# An antibody Fv against a cyanobacterial acetyltransferase domain

A glutamate on a target helix faces both antibody chains at once, meeting a tryptophan from one and an arginine from the other. It belongs to a maltose/galactoside acetyltransferase domain-containing protein from Cyanophyceae, and the sequence shown may be just one domain. The structures and binding effects described here all come from computation, not laboratory measurement.

Target: MMEKTEKQKMLAGELYSYEDPELIAENKQAYRILRKYNLTTEEEQDLRYEIITELFGQVGKKVNIVPPFYCDYGKNIYVGENLFINFGCVILDCNTCSYW

Starting Fv: VH: QVQLVQSGAEVKKPGASVKVSCKASGYNFDDYKHSWVRQAPGQGIEWMGWILPRIRLTNYAQKVQGRVTMTTDRSTSTAYMDLRSLRSDDTAVYYCARIPLRDYKDDDYHDSMDVWGQGTTVTVSS VL: DVVMTQSPLSLPVTLGQPASISCRSSQSVNENNPNTPLNWFQQRPGQSPRRLIYKVSNRASGVPDRFSGSGSGTDFTLKISRVEAEDVGFYYCMQRHNNEYTFGGGTKVEIK

Folding the sequences together gives this model.
């Protein structure tokens, strides 16, 4: 019999502590990646794609996200192919977010 | 000629640290991730992490998180792997390998280690 | 927490005969991530690994056509149609899942 982690509670839509060390570490990692992403230029499309593939849980081909972009974790975001996201998007992925 | 050349063998005591180098030639160093793996004697291959020099983005395997630091010197096209708090089970041959960046337009060309260094033997013993 | 299981662990084979190596993933390689291809590497005695197959079935440059890869989902196979003496060594499958690279445990190919 195993207790749910705070991450498991969060993804299940239950009450959870956002100050849990695992959640804090994942959030900080996402912010580090996002800072690098948001400094990229329109001439760096391959680099943008590489960074988003590292950040998200799943990325299809030809996904284009115009900086600035922000999210809580990144790994809870799943996207398909040919997705365009305009500048200034914020995704609060405290639960699984899928875009197809 | 695409090539990765690693530093020489190291012998260390438990608790010490080791820094292995991997010098790249024949390609644009900034356009590849540089990965480190290791292979303990008589065992399989274990991935340790990679670094992308252009933006200094790193990704470390959970097993070595907190003990490893990967860096680069872009002016010499050299990647480094620093492993701290060595234990006897860190004894292995350490390899660097490069990973191509994905092409935005490509159909997921590959996510693979296409060129490998010759390996660096690190021995941790009392 | 992906586990890549290879079989057999040791494969003694007669020169000129076919060889088949299995790689099984604990989770689907393509599940919700079409950019996570399955790869095969060869490590000859005393040498660094080299890439044989990428994206399940594509031969890397300089790899003889006697090597082929196939499979989908959780089950993948590397075949050598006619084993040659230079094929002795270890073979590893690998995938990327959740930004970690996981190798199979390896299969030793040796001549009887």
């Amino acid at each position: 019999m195993m207790e749910k982690t705070e991450k498991q509670k969060m993804l299940a839509g239950e009450l959870y502590s956002y100050e849990d060390p695992e959640l804090i570490a994942e959030n900080k990692q996402a912010y580090r990646i996002l800072r690098k992403y948001n400094l990229t230029t329109e001439e760096e499309q391959d680099l943008r794609y590489e960074i988003i593939t590292e950040l998200f849980g799943q990325v299809g081909k030809k996904v284009n996200i115009v900086p600035p972009f922000y999210c809580d974790y990144g790994k809870n975001i799943y996207v398909g192919e040919n997705l365009f996201i305009n500048f200034g998007c914020v995704i609060l992925d405290c639960n699984t977010c899928s875009y197809w | 000629q695409v090539q990765l050349v690693q530093s020489g063998a190291e012998v260390k005591k438990p608790g010490a640290s080791v820094k292995v180098s991997c010098k790249a030639s024949g390609y644009n160093f900034d356009d590849y991730k540089h990965s480190w793996v290791r292979q303990a004697p008589g065992q399989g291959i274990e991935w340790m992490g990679w670094i992308l020099p252009r933006i200094r983005l790193t990704n470390y395997a959970q097993k070595v998180q907190g003990r490893v630091t990967m860096t680069t010197d872009r002016s010499t096209s050299t990647a480094y792997m620093d492993l701290r708090s060595l234990r006897s089970d860190d004894t292995a041959v350490y390899y660097c390998a490069r990973i191509p960046l994905r092409d935005y337009k490509d159909d997921d060309y590959h996510d693979s280690m296409d060129v490998w260094g010759q390996g660096t033997t690190v021995t941790v013993s009392s | 927490d992906v586990v890549m299981t290879q079989s057999p662990l040791s494969l003694p084979v007669t020169l000129g005969q076919p060889a088949s190596i299995s790689c099984r993933s604990s989770q689907s390689v393509n599940e919700n991530n079409p950019n996570t291809p399955l790869n095969w590497f060869q490590q000859r005695p005393g040498q660094s690994p080299r890439r044989l197959i990428y994206k399940v079935s594509n031969r890397a440059s300089g790899v003889p056509d006697r090597f082929s890869g196939s499979g989908s989902g959780t089950d993948f196979t590397l075949k050598i149609s006619r084993v040659e003496a230079e094929d002795v060594g270890f073979y590893y499958c690998m995938q990327r899942h959740n930004n970690e690279y996981t190798f199979g445990g390896g299969t030793k190919v040796e001549i009887k």

Binder residues are marked HC (heavy chain) or LC (light chain) and numbered sequentially along each chain. Unmarked residues are the target's.

That glutamate is E54, and its partners are HC W50, LC R96 and LC N99. One helical turn away, E50 forms a salt bridge with HC K33. CDR-H2 lies against K36, L47 and I51, while CDR-H3 runs from Q45 to the loop carrying K61 and K62. Each design is compared with the baseline, the best design up to that point.

Design 1. Consider LC N32→S, which is predicted to leave binding about the same. In CDR-L1, the asparagine rests against Q58 and hydrogen-bonds to it through the backbone. The shorter serine only grazes G57 and Q58, so the original contact appears dispensable. The baseline stays.

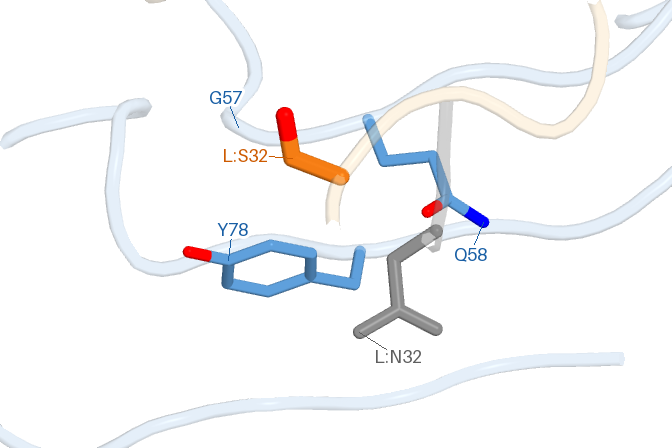
LC N32→S near target G57, Q58 and Y78, with the old side chain gray, the new one orange and target residues blue. Each close-up shows one of several predicted models, with close polar atoms joined by dashes; the description keeps to bonds found in a majority of the models.

Design 2. The next entry is LC N32→G, and the computed verdict is a roughly equivalent binder. Glycine has no side chain and, like serine, merely brushes G57 and Q58. The asparagine's amide seems to add little at this target loop, though nothing is gained by removing it.

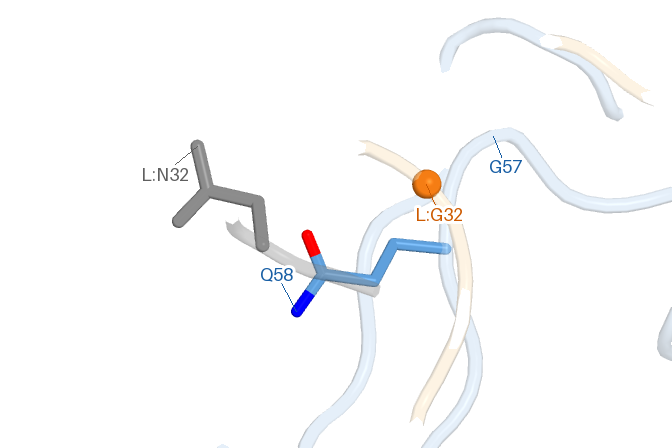
LC N32→G near target G57 and Q58, with the old binder laid onto the new pose.

Design 3. The thing to know about LC N32→L is that it leaves the modelled interaction essentially alone. Leucine trades the hold on Q58 for faint contact with Q58 and Y78, apparently finding no pocket to fill. With small and hydrophobic replacements both tolerated, the baseline keeps its asparagine.

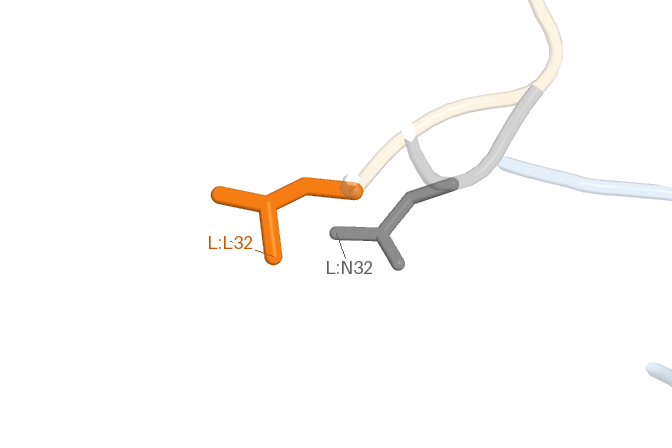
LC N32→L, with the old binder laid onto the new pose and no target residue near enough to draw.

Design 4. Set HC L52→I + HC D107→H + LC R96→W against the baseline: the variant is predicted to bind far more weakly. HC L52 of CDR-H2 only skims L47, but HC D107 of CDR-H3 and LC R96 of CDR-L3 form salt bridges with K61 and E54. Losing those charges may matter, yet the variant cannot be placed reliably and no single edit can be blamed. All are dropped.

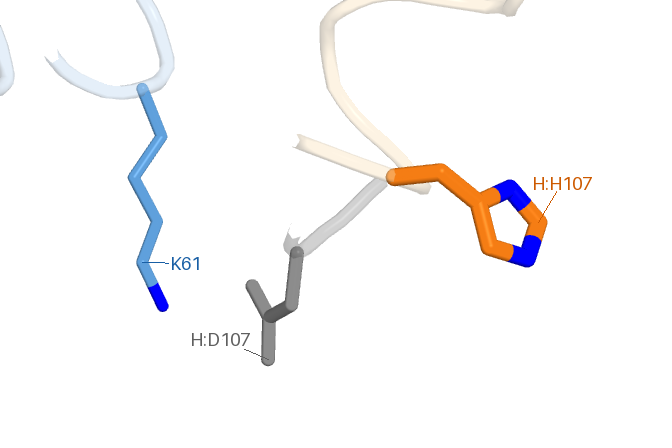
HC D107→H beside target K61.

Design 5. Consider HC W50→E + HC Y104→W + LC R96→Y, which is expected to worsen binding. In the baseline, HC W50 of CDR-H2 covers E54 and LC R96 pairs with its charge, while HC Y104 of CDR-H3 lies among Q45, D46, Y49 and K62. The new pose is uncertain. Putting a carboxylate near E54 while removing its positive partner could cause repulsion, but the edits are not separated. None is kept.

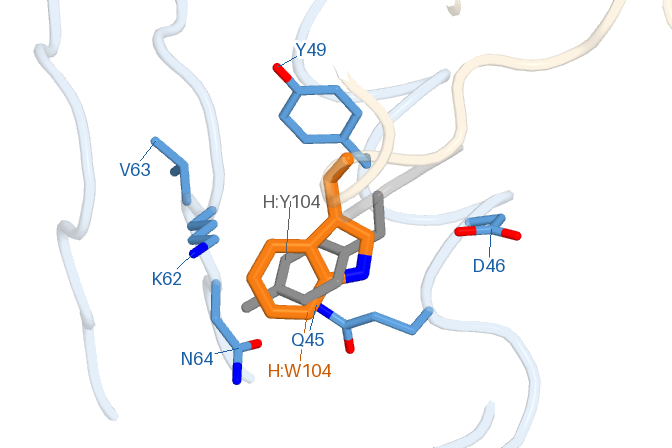
HC Y104→W among target Q45, D46, Y49 and K62.

Design 6. For HC I55→F + HC D103→S + HC Y104→W, the predicted verdict is an impaired binder. HC I55 of CDR-H2 fits against K36, L47 and I51, and HC D103 of CDR-H3 sits close to the like charge of D46. Serine should ease that repulsion, but the larger rings at HC 55 and HC 104 may crowd occupied surfaces. With no dependable pose, this remains conjecture. The baseline stands.

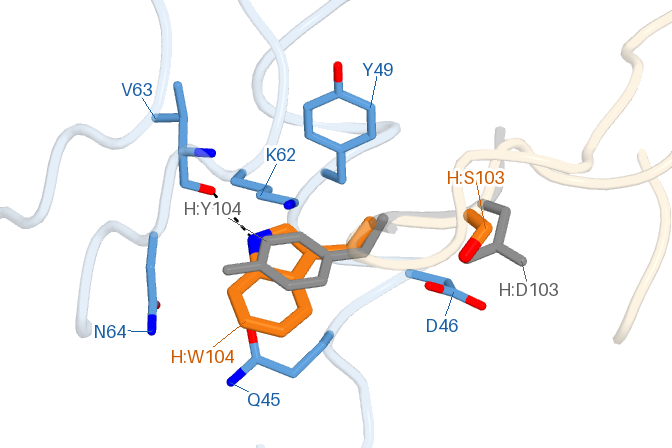
HC Y104→W + HC D103→S near target Q45, D46, Y49 and K62.

Design 7. The thing to know about HC D103→Y + LC P34→V + LC N99→G is that it strengthens the predicted interaction. The tyrosine lies against D46, replacing a like charge with a neutral ring. In CDR-L1, proline only skirted Q58 to G60, whereas valine settles against T53, G57, Q58 and V59. In CDR-L3, glycine gives up the asparagine's hydrogen bond to the E54 backbone and just reaches K75. Less repulsion and closer packing plausibly outweigh that loss, and all three edits enter the baseline.

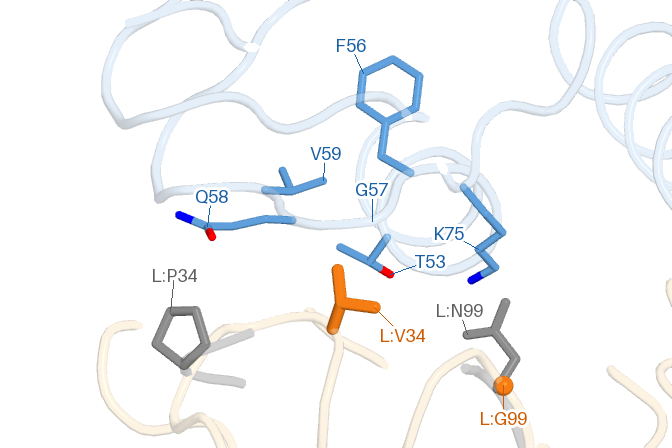
LC P34→V + LC N99→G near target T53, G57, Q58, V59 and K75, with the old binder laid onto the new pose.

Design 8. Now HC I55→L + HC L57→V versus the baseline: modelled binding is much weaker. HC I55 hydrogen-bonds through its backbone to K36 and nestles against L47 and I51, while HC L57 covers I33 and K36. Both edits preserve hydrophobicity but alter branching, which suggests that shape matters in this part of CDR-H2. The variant's placement is too uncertain to confirm this, and it is discarded.

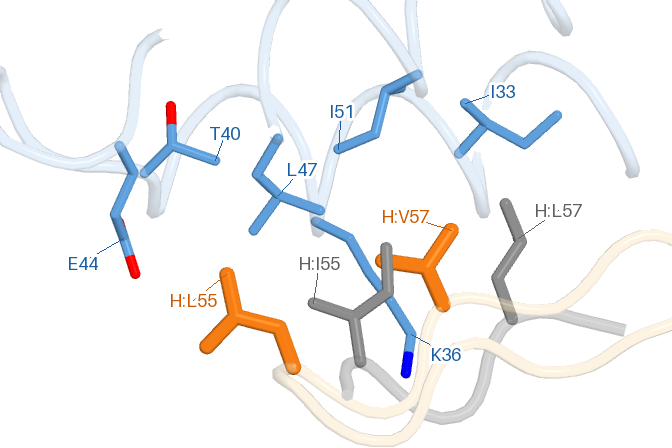
HC I55→L + HC L57→V near target I33, K36, L47 and I51.

Design 9. Consider HC L101→A, which is predicted to worsen binding sharply. This CDR-H3 leucine leans on E50, and without it no trustworthy pose emerges. Even a charged glutamate has methylene groups that a hydrophobic side chain can cover, and alanine is probably too short to do so. The leucine stays.

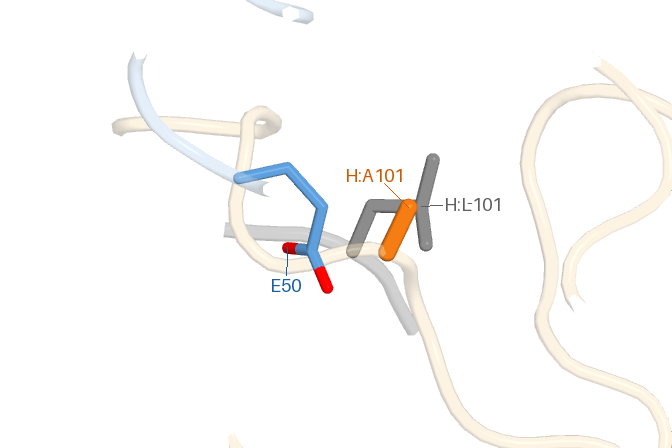
HC L101→A beside target E50, with the variant laid onto the earlier design's pose.

Design 10. The entry for HC R54→K carries the computed verdict of an improved binder. The CDR-H2 arginine rests on L47, whereas the lysine keeps the positive charge but makes no consistent contact with the target in this design. The contacts do not explain the gain. The lysine joins the baseline.

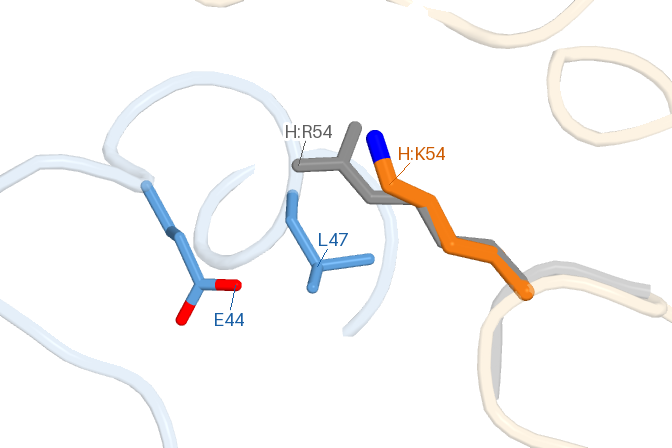
HC R54→K near target E44 and L47.

Design 11. The thing to know about LC N98→M is that predicted binding hardly changes. The CDR-L3 asparagine just brushes K75, while the longer, flexible methionine lies against G57 and Y78. That surface can evidently accept a nonpolar side chain, but the added contact brings no clear benefit by itself. The edit is not adopted.

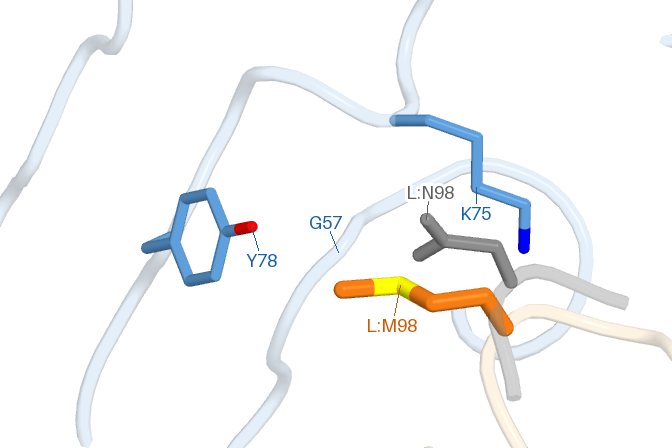
LC N98→M near target G57, K75 and Y78.

Design 12. Compare HC L101→A + HC Y103→F with the baseline: the variant is expected to bind more weakly. Phenylalanine keeps the ring against D46, but alanine scarcely reaches E50. Since the alanine also hurts alone in design 9, it is the likelier cause, and the value of the tyrosine's hydroxyl remains unresolved. Neither edit is kept.

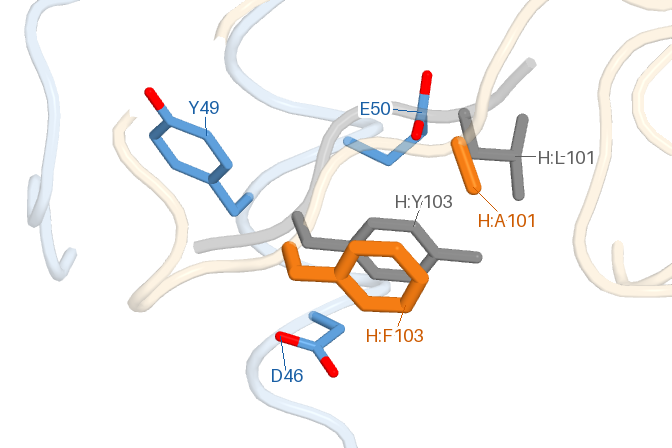
HC Y103→F + HC L101→A near target D46, Y49 and E50.

Design 13. Consider HC Y109→W + LC P37→V + LC N98→M, which is predicted to improve binding. In CDR-H3, the larger tryptophan reaches G60 and K61, where tyrosine had no lasting contact. LC 37, in CDR-L1, stays off the target before and after, and the methionine covers G57, K75 and Y78. Elsewhere, HC R102 hydrogen-bonds to T53, LC N35 bonds to the T53 backbone, and LC N33 meets Q58. Methionine alone was neutral, so the gain probably needs at least one of the other edits. All three are carried forward.

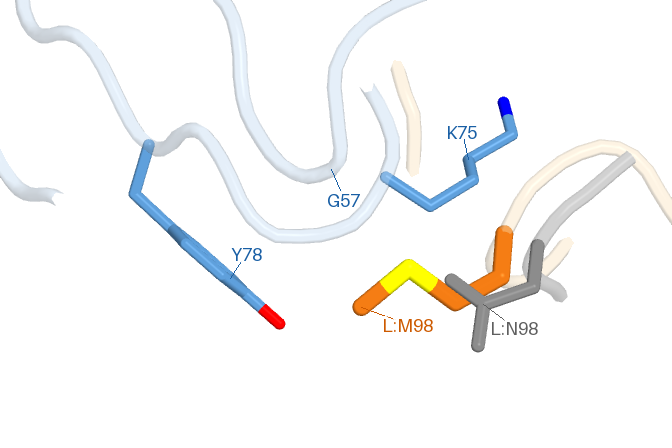
LC N98→M with target G57, K75 and Y78.

Design 14. For HC K54→Y + LC M98→D, the modelled verdict is an impaired binder. The lysine touches L47 in the current baseline, and tyrosine keeps that contact while adding a hydrogen bond to E44. Aspartate abandons the methionine's patch on G57, K75 and Y78, coming only marginally near K7 and K75. CDR-L1 gains hydrogen bonds to G57 and Q58, but these seem not to repay the lost packing or the altered charge. Both edits are dropped.

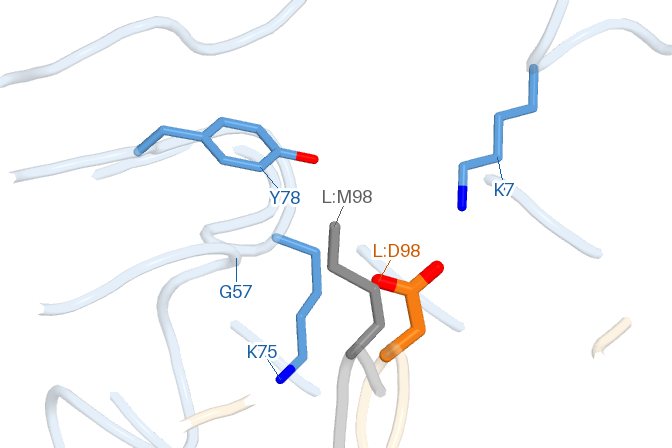
LC M98→D near target K7, G57, K75 and Y78.

Design 15. The thing to know about HC Y104→G is that it weakens the computed interaction. The tyrosine spans Q45, Y49, K62, V63 and N64, and its backbone hydrogen-bonds to D46. Glycine holds none of these and may also loosen the loop, while a new contact between HC K33 and E54 does not compensate. The ring appears to tie the target's helix and loop to CDR-H3, and it stays.

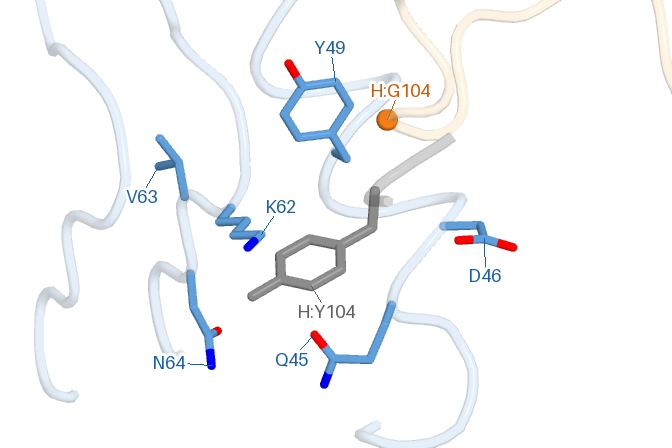
HC Y104→G among target Q45, D46, Y49, K62, V63 and N64.

Design 16. So, HC L101→Y + LC R96→N versus the baseline: predicted binding is far weaker. Tyrosine still meets E50 and extends to L47, but HC I55 loses L47, hinting at crowding. Asparagine removes the arginine's unfavorable proximity to K75 along with its salt bridge to E54, and it makes no stable contact of its own. HC T58 loses Q29 and LC M98 loses Y78, although HC K54 gains a salt bridge with E44. Either edit could be responsible, and neither is kept.

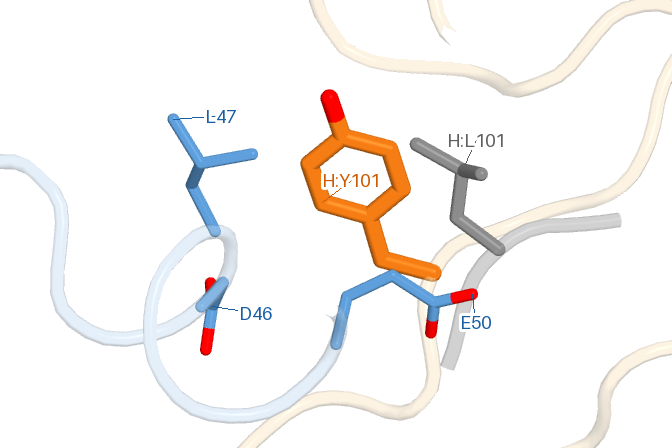
HC L101→Y near target D46, L47 and E50.

Design 17. Consider HC L57→I + LC N33→P, which is expected to worsen binding. Isoleucine retains the leucine's contacts with I33 and K36. In CDR-L1, proline meets K61 but gives up the asparagine's contact with Q58 and its hydrogen bond to the V59 backbone. The bonds from LC N35 to T53 and from HC R102 to the E50 carboxylate also disappear. Proline, rigid and unable to donate a hydrogen bond, is the likelier cause, though it is not tested alone. The baseline stays.

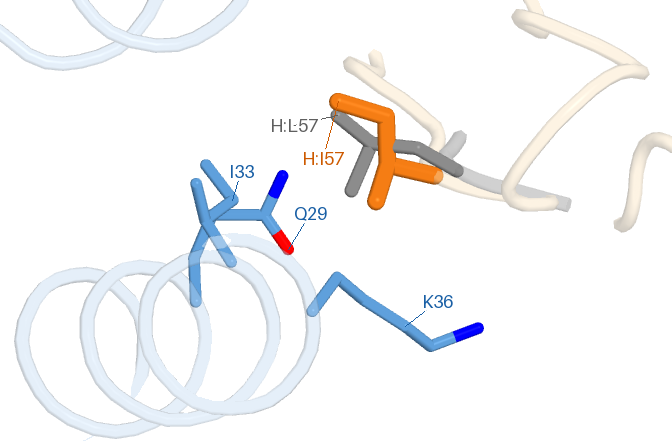
HC L57→I near target Q29, I33 and K36.

Design 18. For HC K105→Y + LC R96→Y, the predicted verdict is an improved binder. The CDR-H3 lysine had no settled partner, whereas tyrosine lies against Q45 and hydrogen-bonds to it. At LC 96, tyrosine replaces the salt bridge to E54 with packing and a hydrogen bond, and puts no positive charge near K75. CDR-L1 gains hydrogen bonds to G57 and Q58, while HC R102 loses its bond to T53 and its salt bridges to E50 and E54. LC R96→Y also appears in the weaker design 5, so its effect may depend on its companions. Both edits are kept, and the credit belongs to the pair.

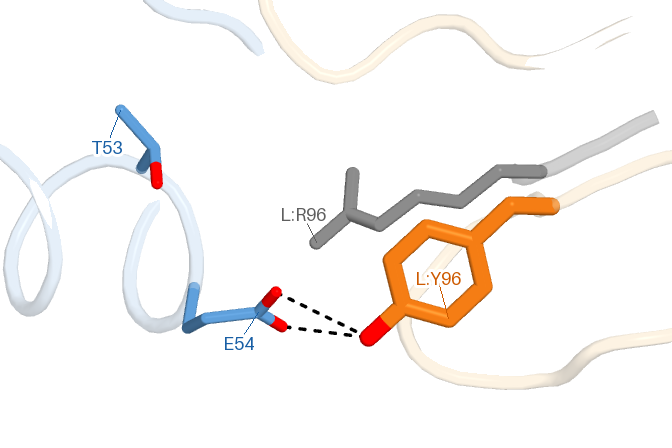
LC R96→Y beside target T53 and E54.

Design 18 is the best overall, with a confidently modelled interface and far better predicted binding than the starting Fv. It carries HC R54→K + HC D103→Y + HC K105→Y + HC Y109→W and LC P34→V + LC P37→V + LC R96→Y + LC N98→M + LC N99→G.

Final Fv: VH: QVQLVQSGAEVKKPGASVKVSCKASGYNFDDYKHSWVRQAPGQGIEWMGWILPKIRLTNYAQKVQGRVTMTTDRSTSTAYMDLRSLRSDDTAVYYCARIPLRYYYDDDWHDSMDVWGQGTTVTVSS VL: DVVMTQSPLSLPVTLGQPASISCRSSQSVNENNVNTVLNWFQQRPGQSPRRLIYKVSNRASGVPDRFSGSGSGTDFTLKISRVEAEDVGFYYCMQYHMGEYTFGGGTKVEIK

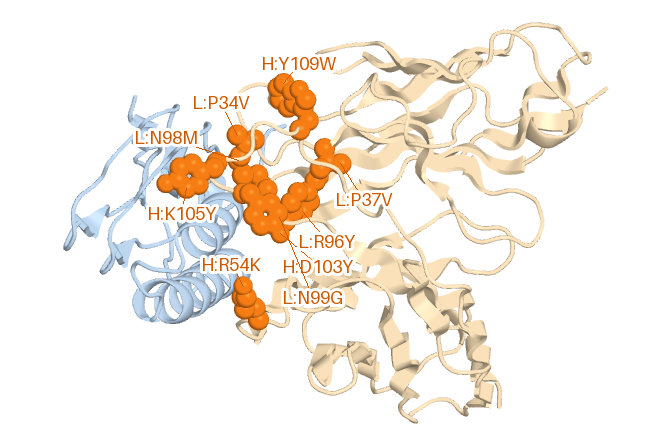
The final complex, with the target pale blue, the binder pale orange and side chains that differ from the start shown as orange spheres.

Along the target's acidic helix, the predictions favor covering side chains as well as pairing charges. HC K33 supplies the positive charge for E50 and E54, HC L101 covers E50, and HC W50 and LC Y96 flank E54. Toward Q45, D46 and Y49, they favor neutral aromatic rings at HC 103 to 105, with the clearest evidence for HC Y104. CDR-H2 does best with lysine at HC 54 and the original aliphatic shapes at HC 55 and HC 57, facing I33, K36, L47 and I51.

At the loop from G57 to K61, the favored designs combine a compact hydrophobic residue at LC 34 with hydrogen-bonding asparagines at LC 33 and LC 35. LC M98 covers G57, K75 and Y78, while LC 32 tolerates several substitutions.

The predictions argue most directly against shortening HC L101 or stripping the ring from HC Y104. Combined edits also suggest avoiding acidic residues near D46 or E54, proline at LC 33, aspartate at LC 98, and any replacement at LC 96 that fails to engage E54.